Scientist: Which surface of the target does the binder cover? The target is the CRISPR-associated endoribonuclease Cas2 from Methanoregulaceae: MDTRFIIVCYDIPETKVRNRLVQLLFATGLSRIQYSVFYGVIPVGRISRMRSRMQAEFSDPENKILVTELCQSCISHLSCLHVDINTRARTFIVV

The starting design is an 88-residue minibinder: GKKILISELKTEIAAIALQKFLGMSKEEAKEEAKEYDFNPNGPPSEEEKEFYKSVLADLKKEYPDVDLKQVYLNFGFSKKEVAEALAQ

Predicted structure:
Amino acid sequence: MDTRFIIVCYDIPETKVRNRLVQLLFATGLSRIQYSVFYGVIPVGRISRMRSRMQAEFSDPENKILVTELCQSCISHLSCLHVDINTRARTFIVV
Amino acid sequence: GKKILISELKTEIAAIALQKFLGMSKEEAKEEAKEYDFNPNGPPSEEEKEFYKSVLADLKKEYPDVDLKQVYLNFGFSKKEVAEALAQ
């Protein structure tokens, strides 16, 4: 429905905590493009739920998480070297 | 036992993941899962495998007759990896 292209970057030193975040990001529907960078085209309501879980479960200041949304203008200026990124929502059925 | 199409299984798996990791209610997760797509284009990473194993364990509890071998293959696990996952 109403979706956004987002990127999530993190720096989380403790492995158990980092694995918990990765599970949340996969469940949100994001895809990994670097060791600590995920992206996807995600409905705004699901993004809101993801942000709430991040705030509740990763509140220790050592857990650094950046979430950004890119508009179409910003997406058109993406430069990718050795990384393939799908910036569009998946098309299921053309009818 | 209850029969289910592969596409319907993906929706159920998504709903389980949404409840488990995003804290959605069952009803909310079922509606959200209609727009969810688990269609990866390549073999899963080690963290993705752990994610799927966790969710598929819950799926097996709900659908005890489900053929997890085919489900794992559809998510890009190799035959060797599937055999190892099912031995757990």

Colleague: It covers the target helix bearing Q23, F26 and A27, the adjoining strand, and the helix bearing R46, R49 and R53. All structures and binding effects here are computed, not measured. Each step changes the template, the best binder so far.

Scientist: How does F21Y fare?

Colleague: The binder's F21, in helix 1, rests against target Q23 and A27, and its backbone hydrogen-bonds to target R53. The variant ranks about level. Tyrosine keeps those contacts, though elsewhere binder D37 loses its salt bridge to target R90.

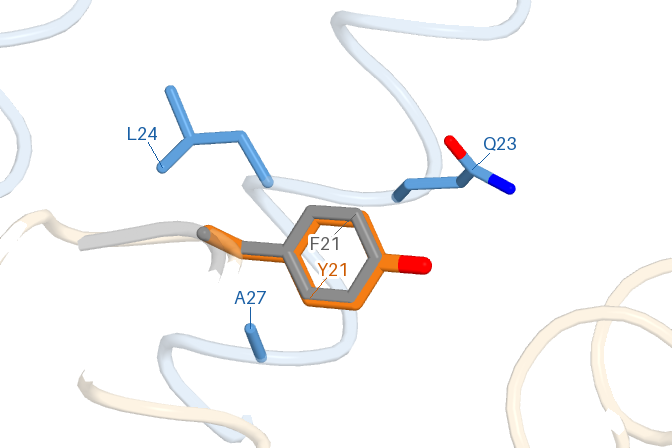
F21Y beside target Q23, L24 and A27, with the old side chain gray, the new one orange and target residues blue. Only one of the repeated predictions is pictured each time, with dashes for its possible hydrogen bonds; a bond that most other predictions lack is treated as absent in the text.

Scientist: What about F51G?

Colleague: F51, in helix 3, lies against target Q23, F26 and A27. This ranks far lower, and no reliable bound arrangement emerges. Removing the ring probably leaves that patch uncovered, and glycine may also loosen the helix.

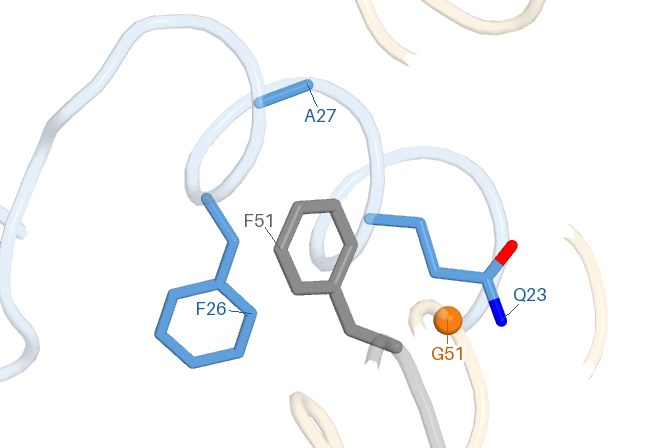
F51G with target Q23, F26 and A27.

Scientist: And G23A together with Y36K?

Colleague: Both sit in loops. The binder's G23 backbone hydrogen-bonds to target R49. Y36 hydrogen-bonds to the target backbone at F26, A27 and G29, and touches A27, G29 and R46. The pair ranks lower. The binder sits differently, with A23 making no consistent contact and K36 forming a salt bridge to target E62. Either change could be responsible.

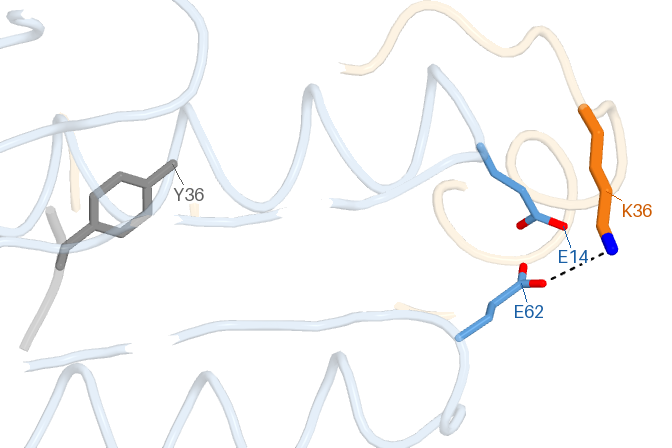
Y36K with target E14 and E62, the old binder laid onto the new pose.

Scientist: What does L22E do?

Colleague: L22, in helix 1, nestles among target L24, A27, T28, R46 and R49. Glutamate ranks much lower, leaving the binder's placement uncertain. Despite the arginines, this spot seems to need leucine's nonpolar shape, and burying a charge is costly.

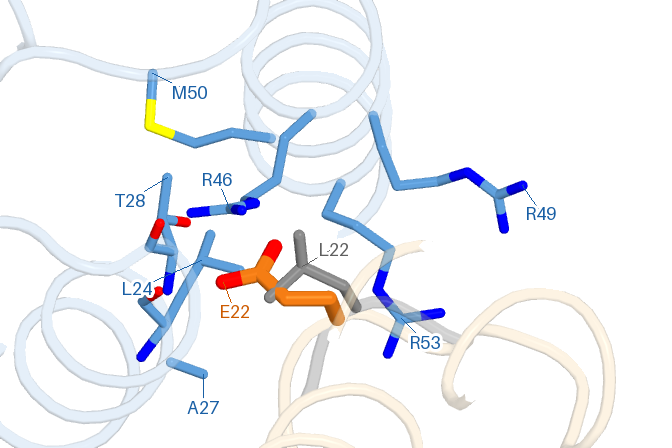
L22E laid onto the earlier pose, among target L24, A27, T28, R46, R49, M50 and R53.

Scientist: How about E32D?

Colleague: E32, in helix 2, leans on target R46 and forms a salt bridge with it. Aspartate ranks higher, giving a new template. The bridge survives, and binder L18 and M24 now touch R46, while binder D37 loses contact with target F92. The shorter acid may hold the arginine nearer those nonpolar side chains.

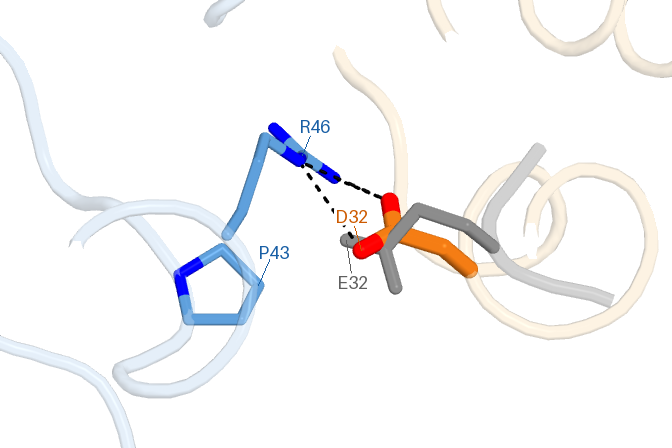
E32D near target P43 and R46.

Scientist: What happens with Y36T?

Colleague: In this template, Y36 hydrogen-bonds to the backbone of target F26 and A27 and touches A27 and R46. The design ranks lower. Threonine hydrogen-bonds to R46 instead, and binder D37 slips off target R90. Tyrosine's reach to the target backbone probably matters.

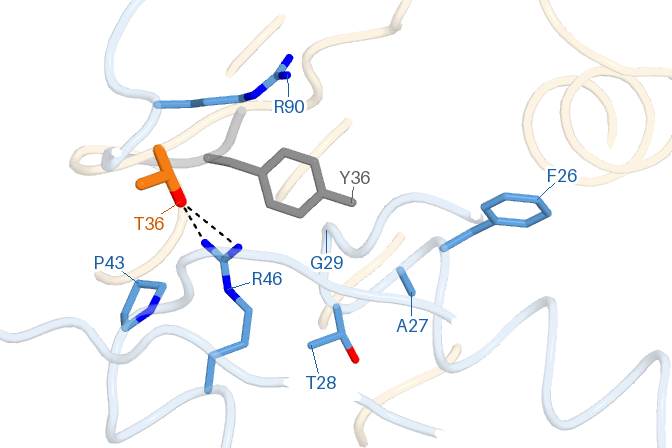
Y36T with target F26, A27, T28, G29, P43, R46 and R90.

Scientist: And F21Q?

Colleague: F21 still meets target Q23 and A27, with its backbone bonded to target R53. Glutamine ranks far lower. It keeps A27 and hydrogen-bonds to target R20, but loses Q23 and R53. A flexible amide apparently cannot replace the broad ring that phenylalanine and tyrosine share.

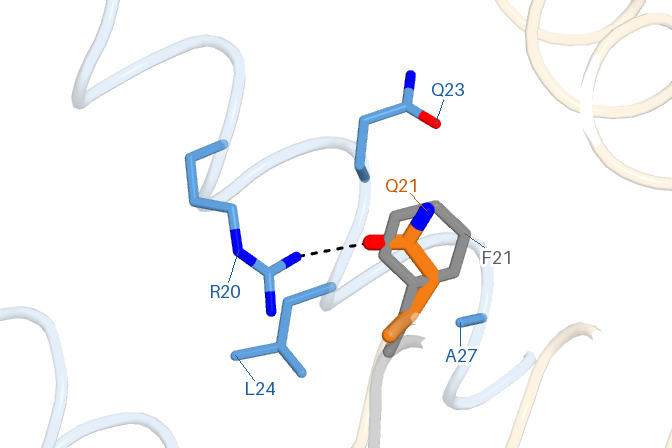
F21Q beside target R20, Q23, L24 and A27.

Scientist: Suppose F21Y comes with F75L?

Colleague: F21 has those same partners, while F75, in helix 4, has no regular target contact. The rank hardly moves. Tyrosine preserves the ring's contacts, and leucine gains none.

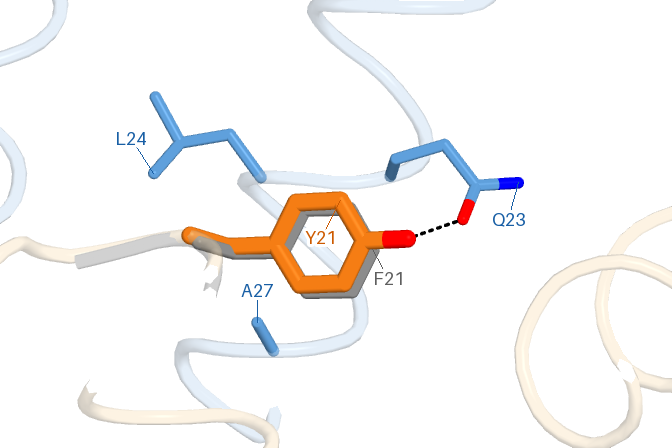
F21Y with target Q23, L24 and A27.

Scientist: And F21Y alone on this template?

Colleague: It replaces the ring lying on target Q23 and A27, and ranks about the same. Tyrosine retains the contacts and also brushes target L24, to no evident benefit. The template keeps F21.

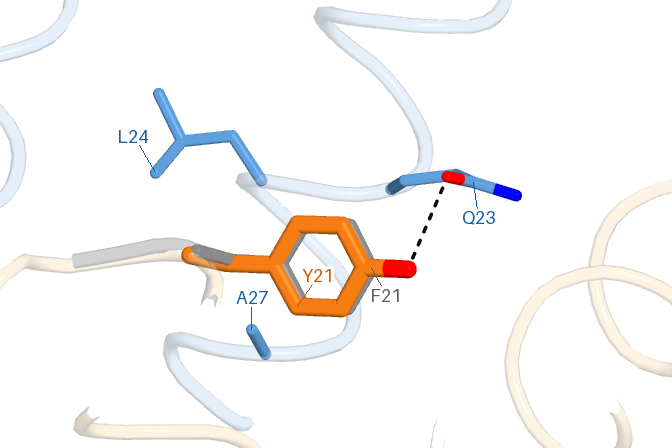
F21Y near target Q23, L24 and A27.

Scientist: What of E35N with K53R?

Colleague: E35, in helix 2, touches target M1, and the binder's K53, in helix 3, has no lasting contact. Together they rank higher, and both enter the template. Asparagine still touches M1 and the new arginine finds no steady partner, so the contacts don't explain the gain, and neither change can be credited alone.

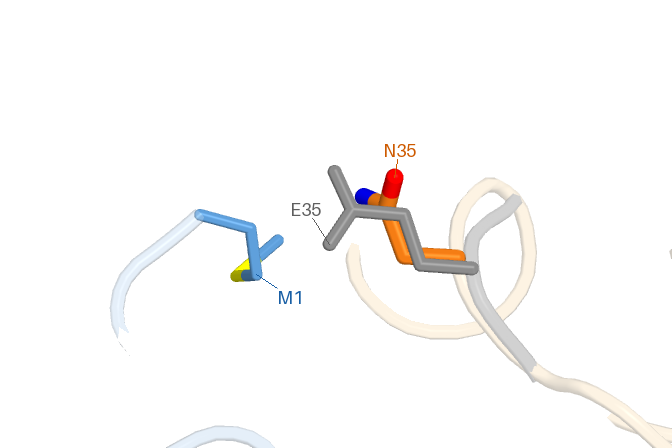
E35N beside target M1.

Scientist: How does F21Y do alongside A33G?

Colleague: F21 sits on target Q23 and A27, bonded by its backbone to target R53, while A33, in helix 2, doesn't engage the target. The ranking is essentially unchanged. Tyrosine adds a hydrogen bond to Q23, and glycine adds no contact. The ring seems to matter more than the hydroxyl.

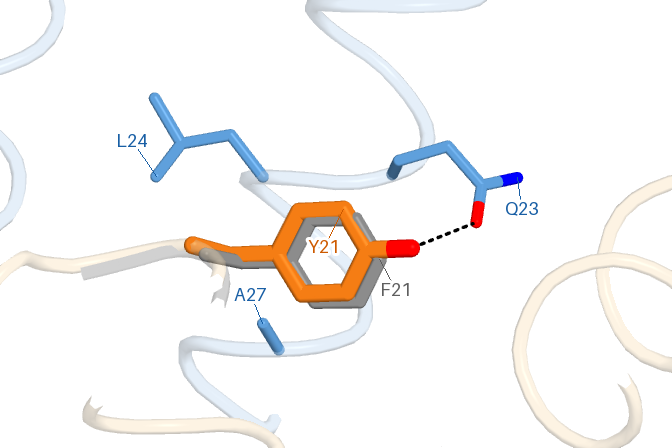
F21Y against target Q23, L24 and A27.

Scientist: What about S54N?

Colleague: S54, in helix 3, has no consistent target partner. Asparagine ranks on a par, so serine stays. It does hydrogen-bond to target Q23, but such a bond may merely replace one with water.

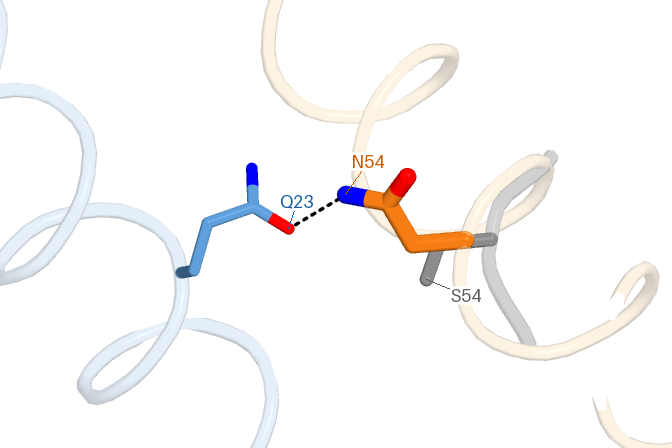
S54N beside target Q23.

Scientist: And L22P?

Colleague: This replaces the leucine amid target L24, A27, T28, R46 and R49. It ranks far lower, with no dependable placement on the target. Like glutamate, proline probably fails to fill leucine's space, and it may distort the helix too.

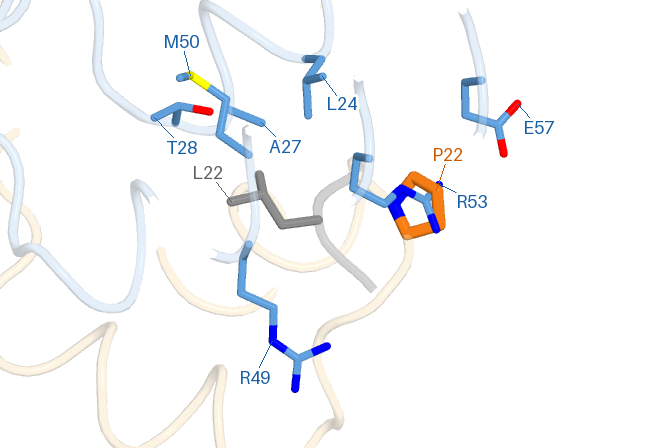
L22P laid onto the earlier pose, with target L24, A27, T28, R49, M50, R53 and E57.

Scientist: Where does L18G land?

Colleague: L18, in helix 1, rests on target R46. With glycine, the design ranks much lower. That contact vanishes, and binder Y36 loses both its hydrogen bond and its packing with target A27. Leucine may brace neighboring interface residues as well as touching the target.

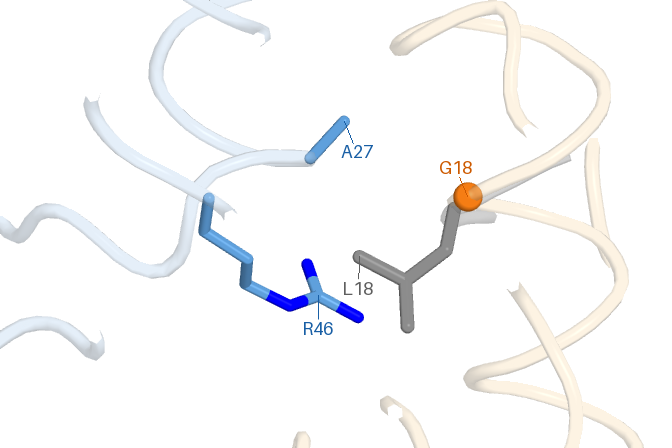
L18G with target A27 and R46.

Scientist: How about F51Q plus F75V?

Colleague: F51 covers target Q23, F26 and A27, and in this template F75 touches target I93. The combination ranks far lower. Glutamine keeps only Q23, hydrogen-bonding to its backbone, and valine loses I93. The binder's backbone bonds to target R49 and R53 disappear, while new hydrogen bonds reach target R20, S31 and Y39. Losing the ring at 51 is a plausible cause, given F51G, but F75V may contribute.

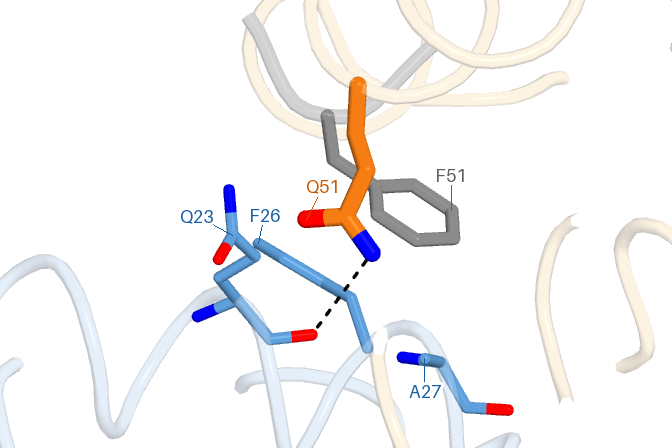
F51Q with target Q23, F26 and A27.

Scientist: What does P43N do?

Colleague: The binder's P43 sits in a loop without steady target contact. The variant ranks about equal and isn't kept. Asparagine finds no partner either, so the position seems tolerant.

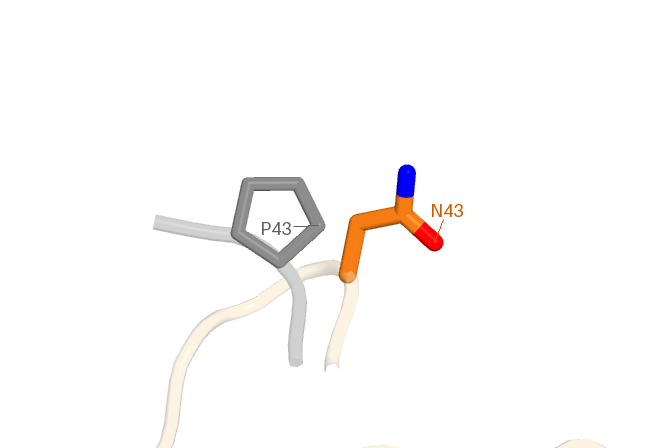
P43N, with no target residue close enough to draw.

Scientist: And G42A?

Colleague: G42, in the same loop, also lacks a regular partner. Alanine ranks higher and joins the template. It makes no steady contact itself, but binder S45 gains a hydrogen bond to target R32. Restricting the loop's flexibility may help position that serine.

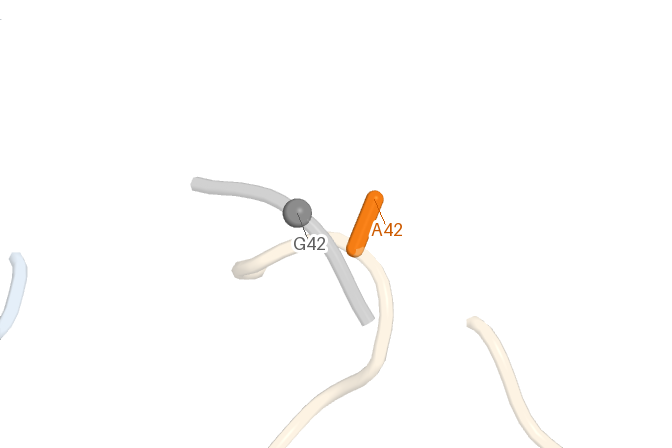
G42A, with no target residue near enough to show.

Scientist: Which design is best overall?

Colleague: The one carrying E32D, E35N, K53R and G42A. It ranks far higher than the start, and its interface is confidently predicted: GKKILISELKTEIAAIALQKFLGMSKEEAKEDAKNYDFNPNAPPSEEEKEFYRSVLADLKKEYPDVDLKQVYLNFGFSKKEVAEALAQ

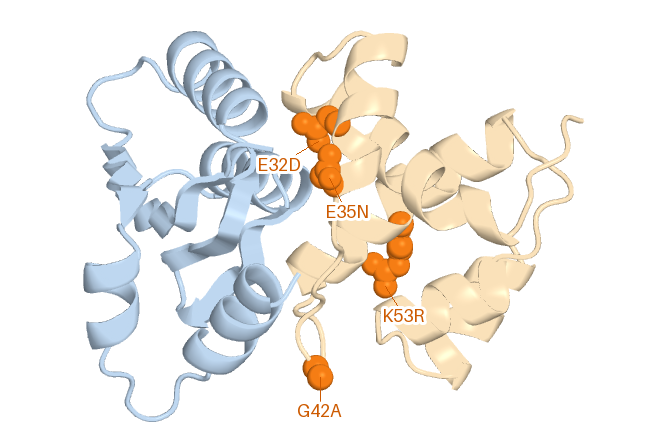
The final complex, with the target pale blue, the binder pale orange and side chains that differ from the start as orange spheres.

Scientist: So what does this target want from a binder?

Colleague: The predictions favor a nonpolar center around target A27. On the binder, that means leucine at 22, phenylalanine at 51, either phenylalanine or tyrosine at 21, and leucine at 18 against target R46. Tyrosine at 36 supplies both packing and hydrogen bonds to the target backbone.

Around that center, binder acids meet target arginines: D32 with R46, E28 with R49 and E47 with R32. Only the first is probed, and there aspartate outranks glutamate. Alanine is favored at binder position 42, as is the pairing of asparagine at 35 with arginine at 53.

The predictions argue against replacing the central rings and leucines with glycine, proline, or polar or charged side chains, even when the replacement offers a new hydrogen bond.